The starting design is a 112-residue nanobody set against a putative pre-16S rRNA nuclease from the Parcubacteria group. Every structure and outcome that follows is a computational prediction, judged at the interface, and none is measured.

Target sequence: MKYLGIDYGEKKVGLAIGDLETRIASPYKILINNKGLLEKIKDICVKEEISKIVVGLPLTLKSSTSKQTRSVLNFIEKLKKATYLEIIEQDERLSSVYAKSLLKEMKVKHMDDDVAAMIILQSYLDEM

Starting binder, numbered sequentially rather than by an antibody scheme: EVQLVESGGGLVQAGGSLRLSCVASGITLGDGNQAWYRQPPGNERDWVATIRGDRTAYADSVKGRFTVSRDNAKNTLYLQMNSLEPEDTATYYCWDFTDNIWGQGTLVTVSS

Folding the sequences together gives this model.
Amino acid sequence: MKYLGIDYGEKKVGLAIGDLETRIASPYKILINNKGLLEKIKDICVKEEISKIVVGLPLTLKSSTSKQTRSVLNFIEKLKKATYLEIIEQDERLSSVYAKSLLKEMKVKHMDDDVAAMIILQSYLDEM
Amino acid sequence: EVQLVESGGGLVQAGGSLRLSCVASGITLGDGNQAWYRQPPGNERDWVATIRGDRTAYADSVKGRFTVSRDNAKNTLYLQMNSLEPEDTATYYCWDFTDNIWGQGTLVTVSS
């Protein structure tokens, strides 16, 4: 079974793909956040036979009505209707020990959106 | 200098096989995290396969036909491609997670 990880942003959306049997997440693709976004995600879910989607939820120390959090939640509602898949909201602050070690190994100063999605998905897979 | 160099691409008829190699220098692949990606002509890059330690994962379109492996004695990542289809035509790239290094690619063309 394959899971899709998503790092949702206003301009770009990072995707990662994870295999439940091997429990490894891989960077998959970076999409532009435009009107065609949901259709592209649907097509990927069919192509890769995705059974569940994990979306990173940006939580802060303050704000019960964060604009970014509301934007992600609105995206999740649209995604649920478009794909008919179970959507997991993953707290981005809760990285697993292994996911943190992957970040520490990287020698890049900027994390690409698909790598960020991989960390989100890997943290979820490690919790299972 | 850290470098990944792909080879083994070429023209092959549908149903044929190719083995791609990715030789690393300046780093040791070890039991690390490496992957193959491909970019079909005029299209965006697609994920193909990942190897991490002794675990592997595959895109659904290549599962059962492609095998990723690593030979640590040769510091080389491999992609064995069997039962090739015209849709497999692409430039294939290897990638190492730790150094975030890409190879320059090797072209595979599958004719009908």

The binder uses its framework as well as its loops. Framework residue Trp47 rests against target Ile17, Ser26 and Tyr28, Tyr37 hydrogen bonds to the backbone of target Pro27, and Asp46 pairs with target Lys29 and Lys47. In CDR2, Thr50, Arg52, Arg55 and Ala57 gather around target Ile24. In CDR3, Trp95 lies on target Pro27, Phe97 meets a nonpolar patch, and Thr98 and Asp99 engage target Lys107. Each round edits the best design so far, called the reference.

The first round changes binder Phe97 to Val. The phenylalanine lies against target Leu102, Met106 and Met118. The edited binder should bind less avidly than the reference. Valine keeps Leu102 and Met118 but misses Met106, and the pose shifts, probably because the smaller side chain covers less of the patch.

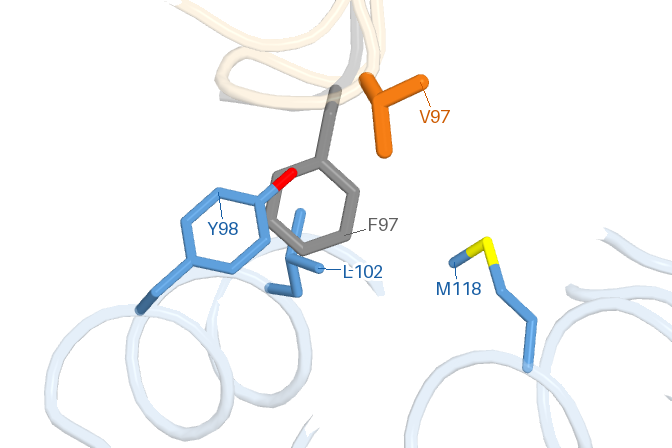
Phe97 to Val near target Tyr98, Leu102 and Met118, with the old binder laid onto the new pose, the old side chain gray, the new one orange and target residues blue. Dashes in these pictures mark polar contacts in a single prediction; a bond that most other predictions lack is treated as absent in the text.

Round two changes binder Arg52 to Val and Ala59 to Arg. Arg52 touches target Ile24 and hydrogen bonds to Tyr98, Gln122 and the Ala25 backbone, while Ala59 grazes target Glu48. Compared with the reference, this binder shows a large predicted loss of affinity. No reliable pose emerges, so there are no new contacts to read, and neither edit can be singled out.

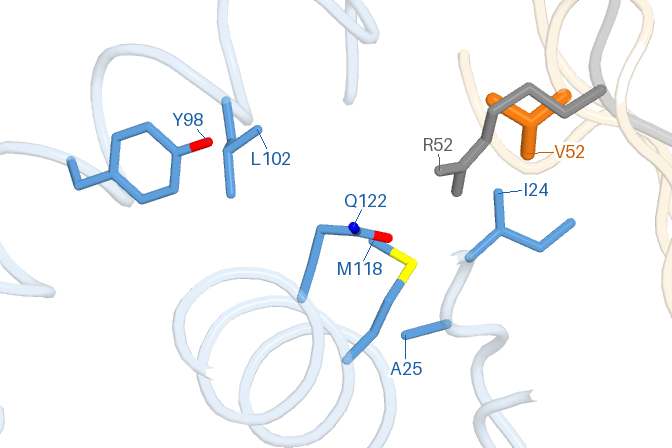
Arg52 to Val, with target Ile24, Ala25, Tyr98 and Gln122.

Round three concerns binder Arg55 to Asn. The arginine leans on target Ile24 and hydrogen bonds to the Thr22 backbone. Here, predicted binding worsens. Asparagine keeps the Ile24 contact but loses the hydrogen bond, likely because it is too short to reach.

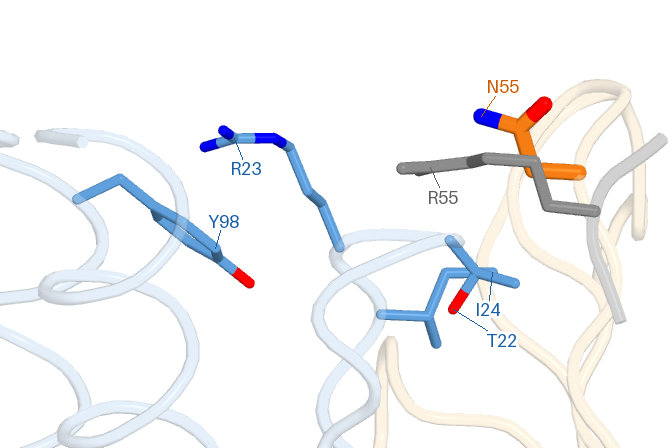
Arg55 to Asn, with target Thr22, Arg23 and Ile24.

Round four changes binder Arg52 to Ile, replacing the side chain that contacts target Ile24, Ala25, Tyr98 and Gln122. When this edit is applied, contact with the target should weaken greatly. Only the packing against Ile24 remains. A hydrocarbon side chain cannot donate hydrogen bonds, and this reference seems to depend on those the arginine supplies.

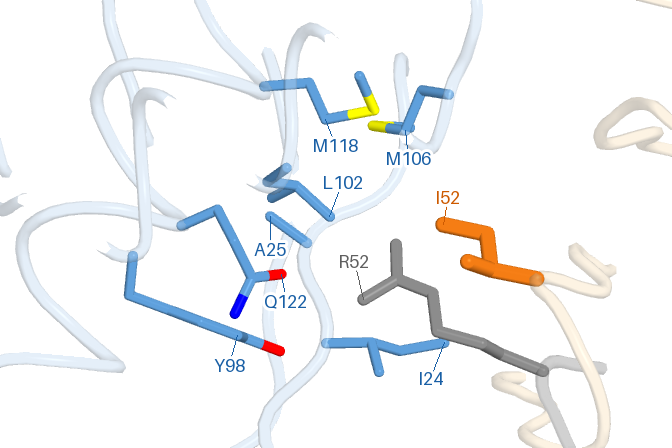
Arg52 to Ile, with target Ile24, Ala25, Tyr98 and Gln122.

Round five changes binder Ala59 to Tyr, where the alanine scarcely reaches target Glu48. This binder should bind more avidly than the reference. Tyrosine lies along Glu48 and hydrogen bonds to it. A long ring tipped with a hydroxyl plausibly suits a carboxylate just beyond alanine's reach, even though binder Tyr58 loses its backbone bond to target Lys2. Tyr59 is carried forward.

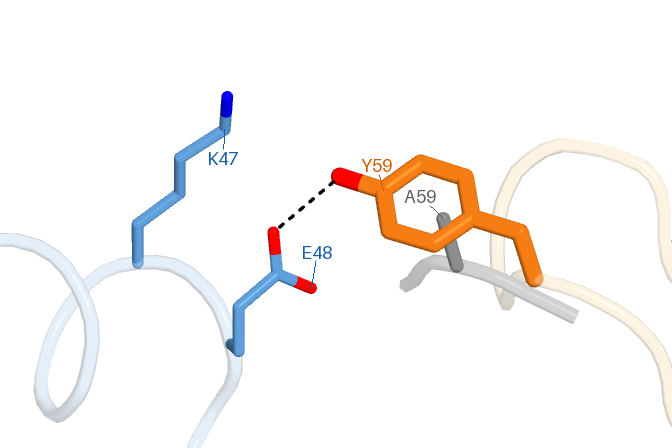
Ala59 to Tyr, beside target Lys47 and Glu48.

Round six changes binder Thr56 to Ile. The threonine only brushes target Thr22 and Ile24. Relative to the reference, the variant shows a large loss of computed affinity. Isoleucine itself hardly meets Ile24, but the pose shifts: binder Thr50 and Arg52 come off target Ile24, and Arg52 loses its bond to target Tyr98. Thr56 may therefore matter by positioning its neighbours.

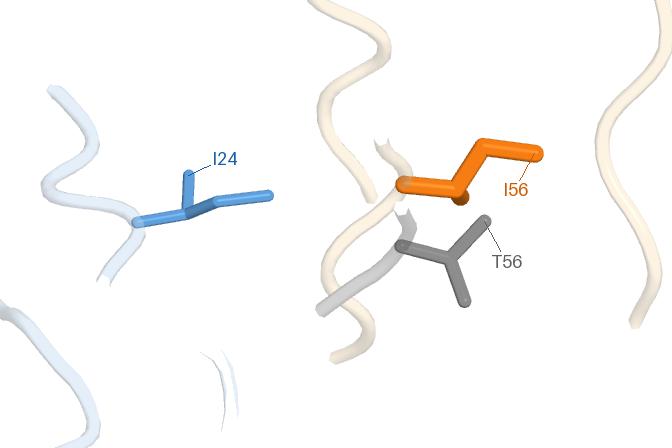
Thr56 to Ile, beside target Ile24.

Round seven concerns binder Asn33 to Gln, in CDR1, where the asparagine makes marginal contact with target Leu102. Predicted binding improves. Glutamine hydrogen bonds to the backbone of target Ala25, probably because its extra methylene brings the amide within range. Binder Arg52 also rearranges, leaving target Ile24 and Gln122 and forming a salt bridge with Glu105. Gln33 joins the reference.

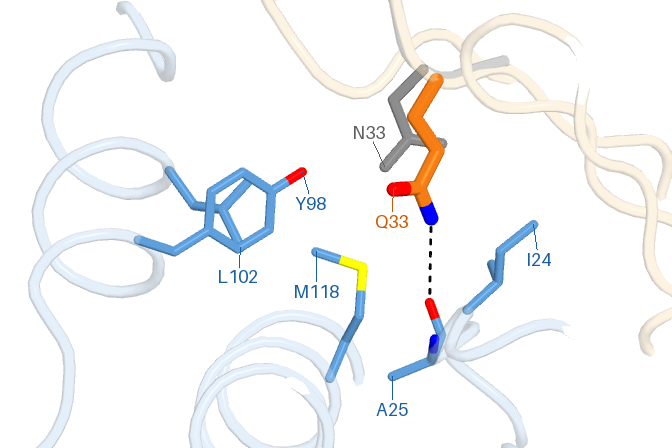
Asn33 to Gln, with target Ala25, Tyr98 and Leu102.

Round eight changes binder Arg55 to Trp and Asn100 to Trp. Arg55 holds target Thr22 and Ile24, and Asn100 now touches target Met106. With both edits applied, binding should weaken sharply. The binder cannot be placed with confidence. The bulky rings may be hard to accommodate, but their separate effects are unknown.

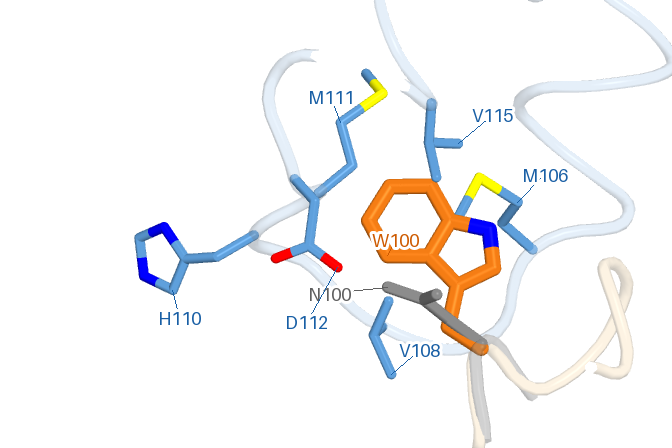
Asn100 to Trp, with the variant laid onto the earlier design's pose, near target Met106, Val108 and Asp112.

Round nine tries binder Phe97 to Val on the current reference, where the ring contacts target Leu102, Glu105, Met106, Val115 and Met118. This binder should bind about as avidly as the reference. Valine retains only Met118, but in a shifted pose binder Gln33 bonds to target Tyr98, and Arg52 to the backbone of target Arg23. These gains may compensate, a reminder that an edit's cost can depend on its background. Phe97 stays.

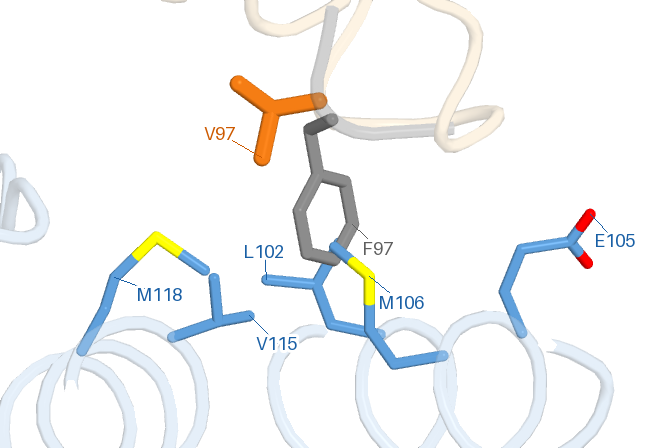
Phe97 to Val, with target Leu102, Met106, Val115 and Met118.

Round ten changes binder Arg55 to Phe and Asp99 to Tyr. Arg55 engages target Thr22 and Ile24, while Asp99 now only skims target Lys107 and Val108. Against the reference, the pair shows a large predicted loss of affinity. The phenylalanine rests on Ile24 and the tyrosine on Lys107, but the Thr22 bond disappears, as does that between binder Tyr59 and target Glu48. Packing apparently fails to replace these hydrogen bonds.

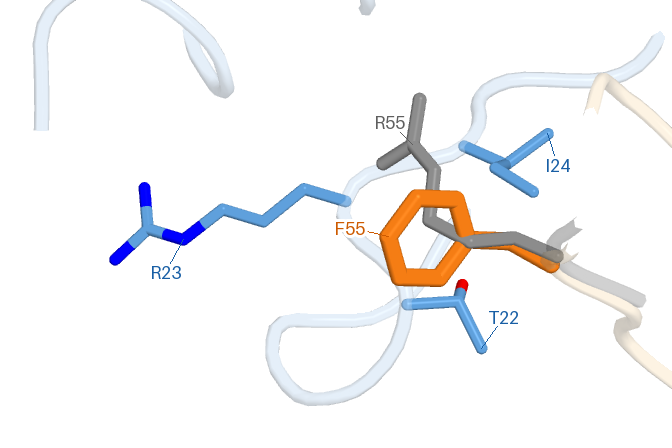
Arg55 to Phe, with target Thr22, Arg23 and Ile24.

Round eleven concerns binder Asn100 to Leu, at a position touching target Met106. Predicted binding holds. Leucine keeps Met106 and adds target Val115, while binder Arg52 trades its links to target Tyr98 and Glu105 for contacts with Ile24, Gln122 and Asp126. Gains and losses seem to cancel, and Asn100 stays.

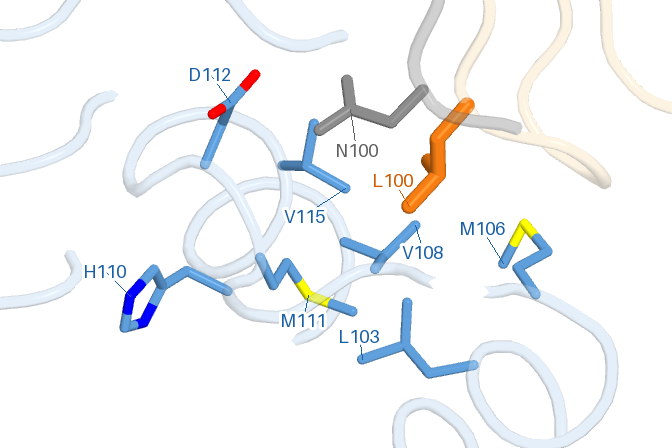
Asn100 to Leu, with target Met106, Val108 and Val115.

Round twelve changes binder Arg52 to Met. The arginine currently bonds to target Tyr98 and pairs with Glu105. When this edit is applied, binding should persist about unchanged. Methionine touches only target Ile24, just as isoleucine did at great cost. Perhaps Gln33, now bonded to the target's Ala25 backbone, makes the arginine less necessary, or perhaps an unbranched chain fits better. Arg52 stays.

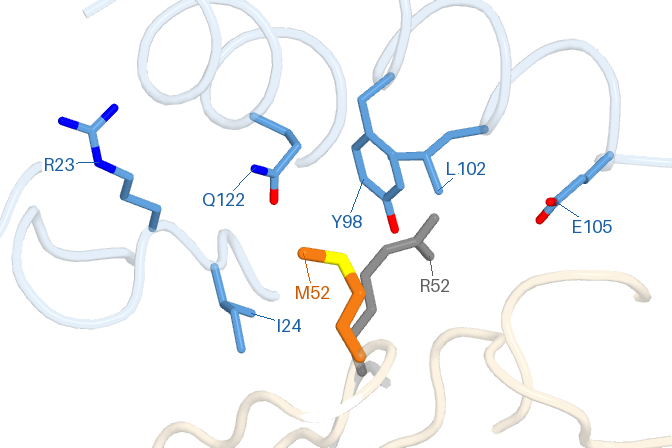
Arg52 to Met, with target Ile24, Tyr98 and Glu105.

Round thirteen changes binder Thr98 to Ser and Asp99 to Glu. Thr98 hydrogen bonds to target Glu105 and, backbone to backbone, to Lys107, while Asp99 sits at the fringe of target Lys107 and Val108. This binder should bind more avidly than the reference. Serine keeps only the backbone bond, and glutamate lies against Lys107. Its longer reach may help, but the contacts do not fully explain the gain or isolate either edit. Both are carried forward.

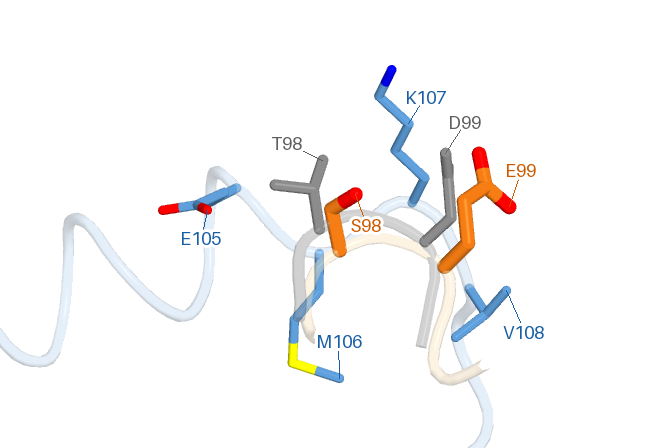
Thr98 to Ser and Asp99 to Glu, with target Glu105, Lys107 and Val108.

Round fourteen changes binder Phe97 to Asn, replacing the ring that covers target Leu102, Glu105, Met106, Val115 and Met118. Compared with the reference, the variant shows a steep loss of modelled affinity. Asparagine only grazes these residues. A small polar amide is probably a poor partner for a mostly greasy surface, where valine could at least keep some packing.

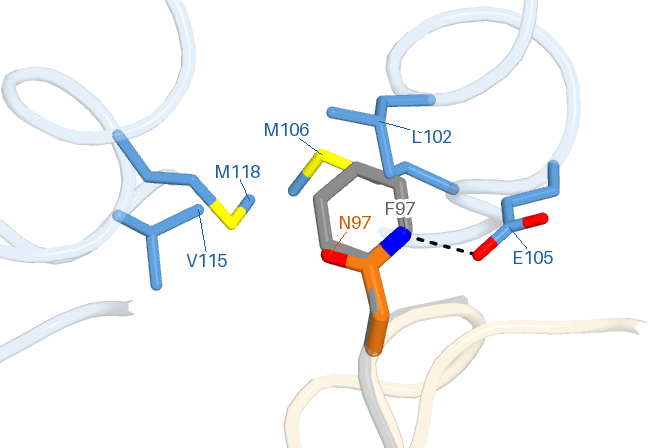
Phe97 to Asn, with target Leu102, Met106, Val115 and Met118.

Round fifteen concerns binder Arg52 to Tyr and Asn100 to Gly. In this reference, Arg52 pairs with target Glu105 and Asn100 bonds to target Asp112. Predicted binding worsens greatly. Tyrosine settles against target Tyr98 and Leu102, and glycine scarcely meets Val108. Losing the polar links may be responsible, and glycine may also loosen the loop, but the edits cannot be separated.

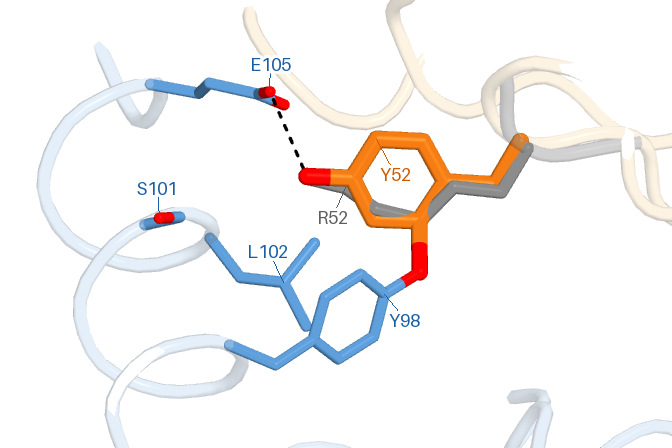
Arg52 to Tyr, with target Tyr98, Leu102 and Glu105.

Round sixteen changes binder Arg55 to Lys and Glu99 to Asp. Arg55 touches target Ile24 and now bonds to the backbones of Thr22 and Arg23, while Glu99 rests on target Lys107. With these edits, contact with the target should weaken. Aspartate gains a salt bridge to Lys107, but the new lysine keeps only Ile24. This suggests that positive charge alone cannot stand in for arginine's hydrogen-bonding group, though either edit could contribute.

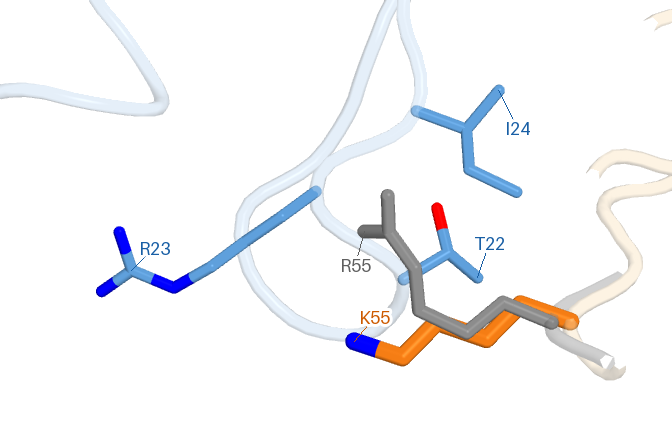
Arg55 to Lys, with target Thr22, Arg23 and Ile24.

Round seventeen changes binder Thr50 to Trp. The threonine sits against target Ile24 and hydrogen bonds to Ser26. This binder should bind far less avidly than the reference. No dependable pose is found. Tryptophan removes the hydroxyl and probably overfills a closely fitted site.

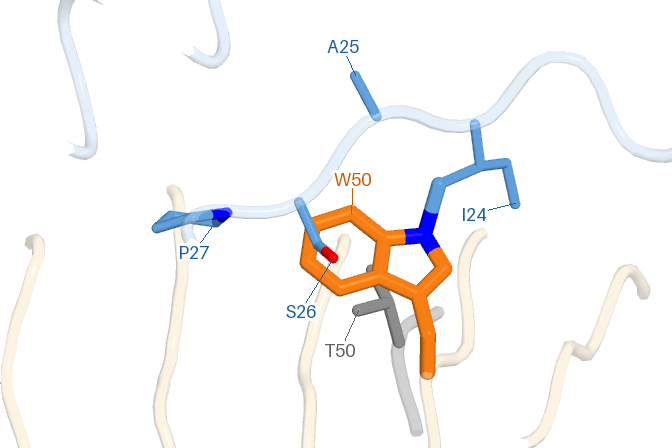
Thr50 to Trp, with target Ile24, Ala25, Ser26 and Pro27.

Round eighteen changes binder Ser98 to Tyr and Glu99 to Gln. Both old residues meet target Lys107, the serine through its backbone. The variant shows a predicted loss of affinity relative to the reference. The tyrosine now lies on target Met106, which the glutamine just brushes, and both Lys107 contacts are gone. A large side chain may pull the loop's backbone out of alignment, although the lost charge could also matter.

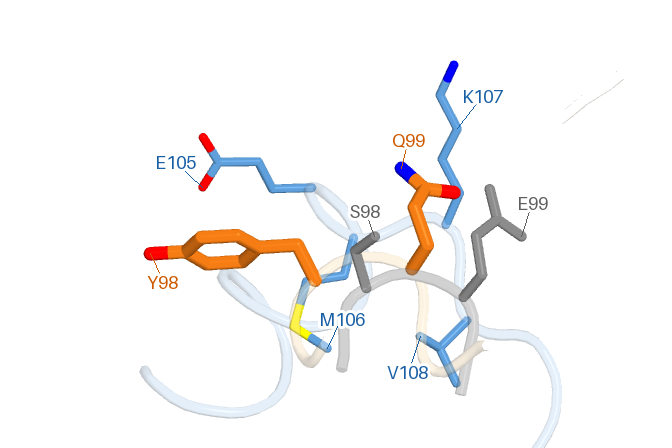
Ser98 to Tyr and Glu99 to Gln, with target Met106 and Lys107.

Round nineteen concerns binder Ala57 to Val and Ser98 to His. Ala57 nestles against target Thr22 and Ile24, and Ser98 makes the backbone bond to target Lys107. Predicted binding worsens severely. Valine keeps only Ile24, histidine loses the backbone bond, and binder Arg55 releases target Arg23. Extra bulk at either position could be the cause.

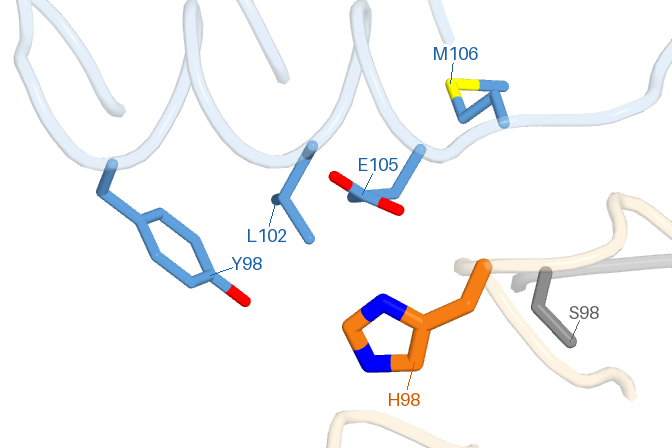
Ser98 to His, with target Tyr98, Leu102, Glu105 and Met106.

The best design overall comes from round thirteen and carries Asn33 to Gln, Ala59 to Tyr, Thr98 to Ser and Asp99 to Glu. It is predicted to bind far better than the start, and its interface is modelled with confidence.

Final binder: EVQLVESGGGLVQAGGSLRLSCVASGITLGDGQQAWYRQPPGNERDWVATIRGDRTAYYDSVKGRFTVSRDNAKNTLYLQMNSLEPEDTATYYCWDFSENIWGQGTLVTVSS

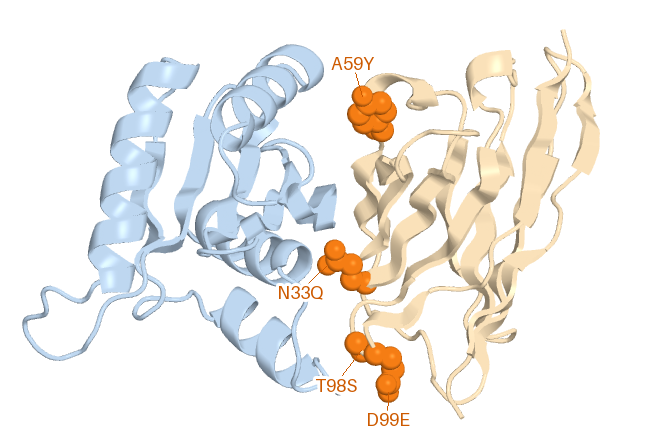
The whole final complex, with the target pale blue, the binder pale orange and the side chains that differ from the start as orange spheres.

Against this target, the predictions favor a binder that hydrogen bonds along the stretch from target Thr22 to Pro27. Binder Arg55, Gln33 and Tyr37 address its backbone and Thr50 bonds to Ser26, while Trp47, Ala57 and Trp95 supply packing. They also favor a tyrosine at binder position 59 to reach target Glu48, and acidic framework residues facing target Lys2 and Lys29.

In CDR3, position 97 does best with a nonpolar side chain on the patch around target Met118, with phenylalanine more dependable than valine. Ser98 and Glu99 are favored as a pair beside target Lys107. There is some latitude at binder position 100, which accepts leucine, and at 52, which accepts methionine in a design carrying Gln33 and Tyr59.

The predictions argue against replacing binder Arg55, and against asparagine at 97, tryptophan at 50, isoleucine at 56 and, at least in the starting design, a branched nonpolar residue at 52. Large rings at binder position 98 also look unfavorable, though they appear only alongside other edits.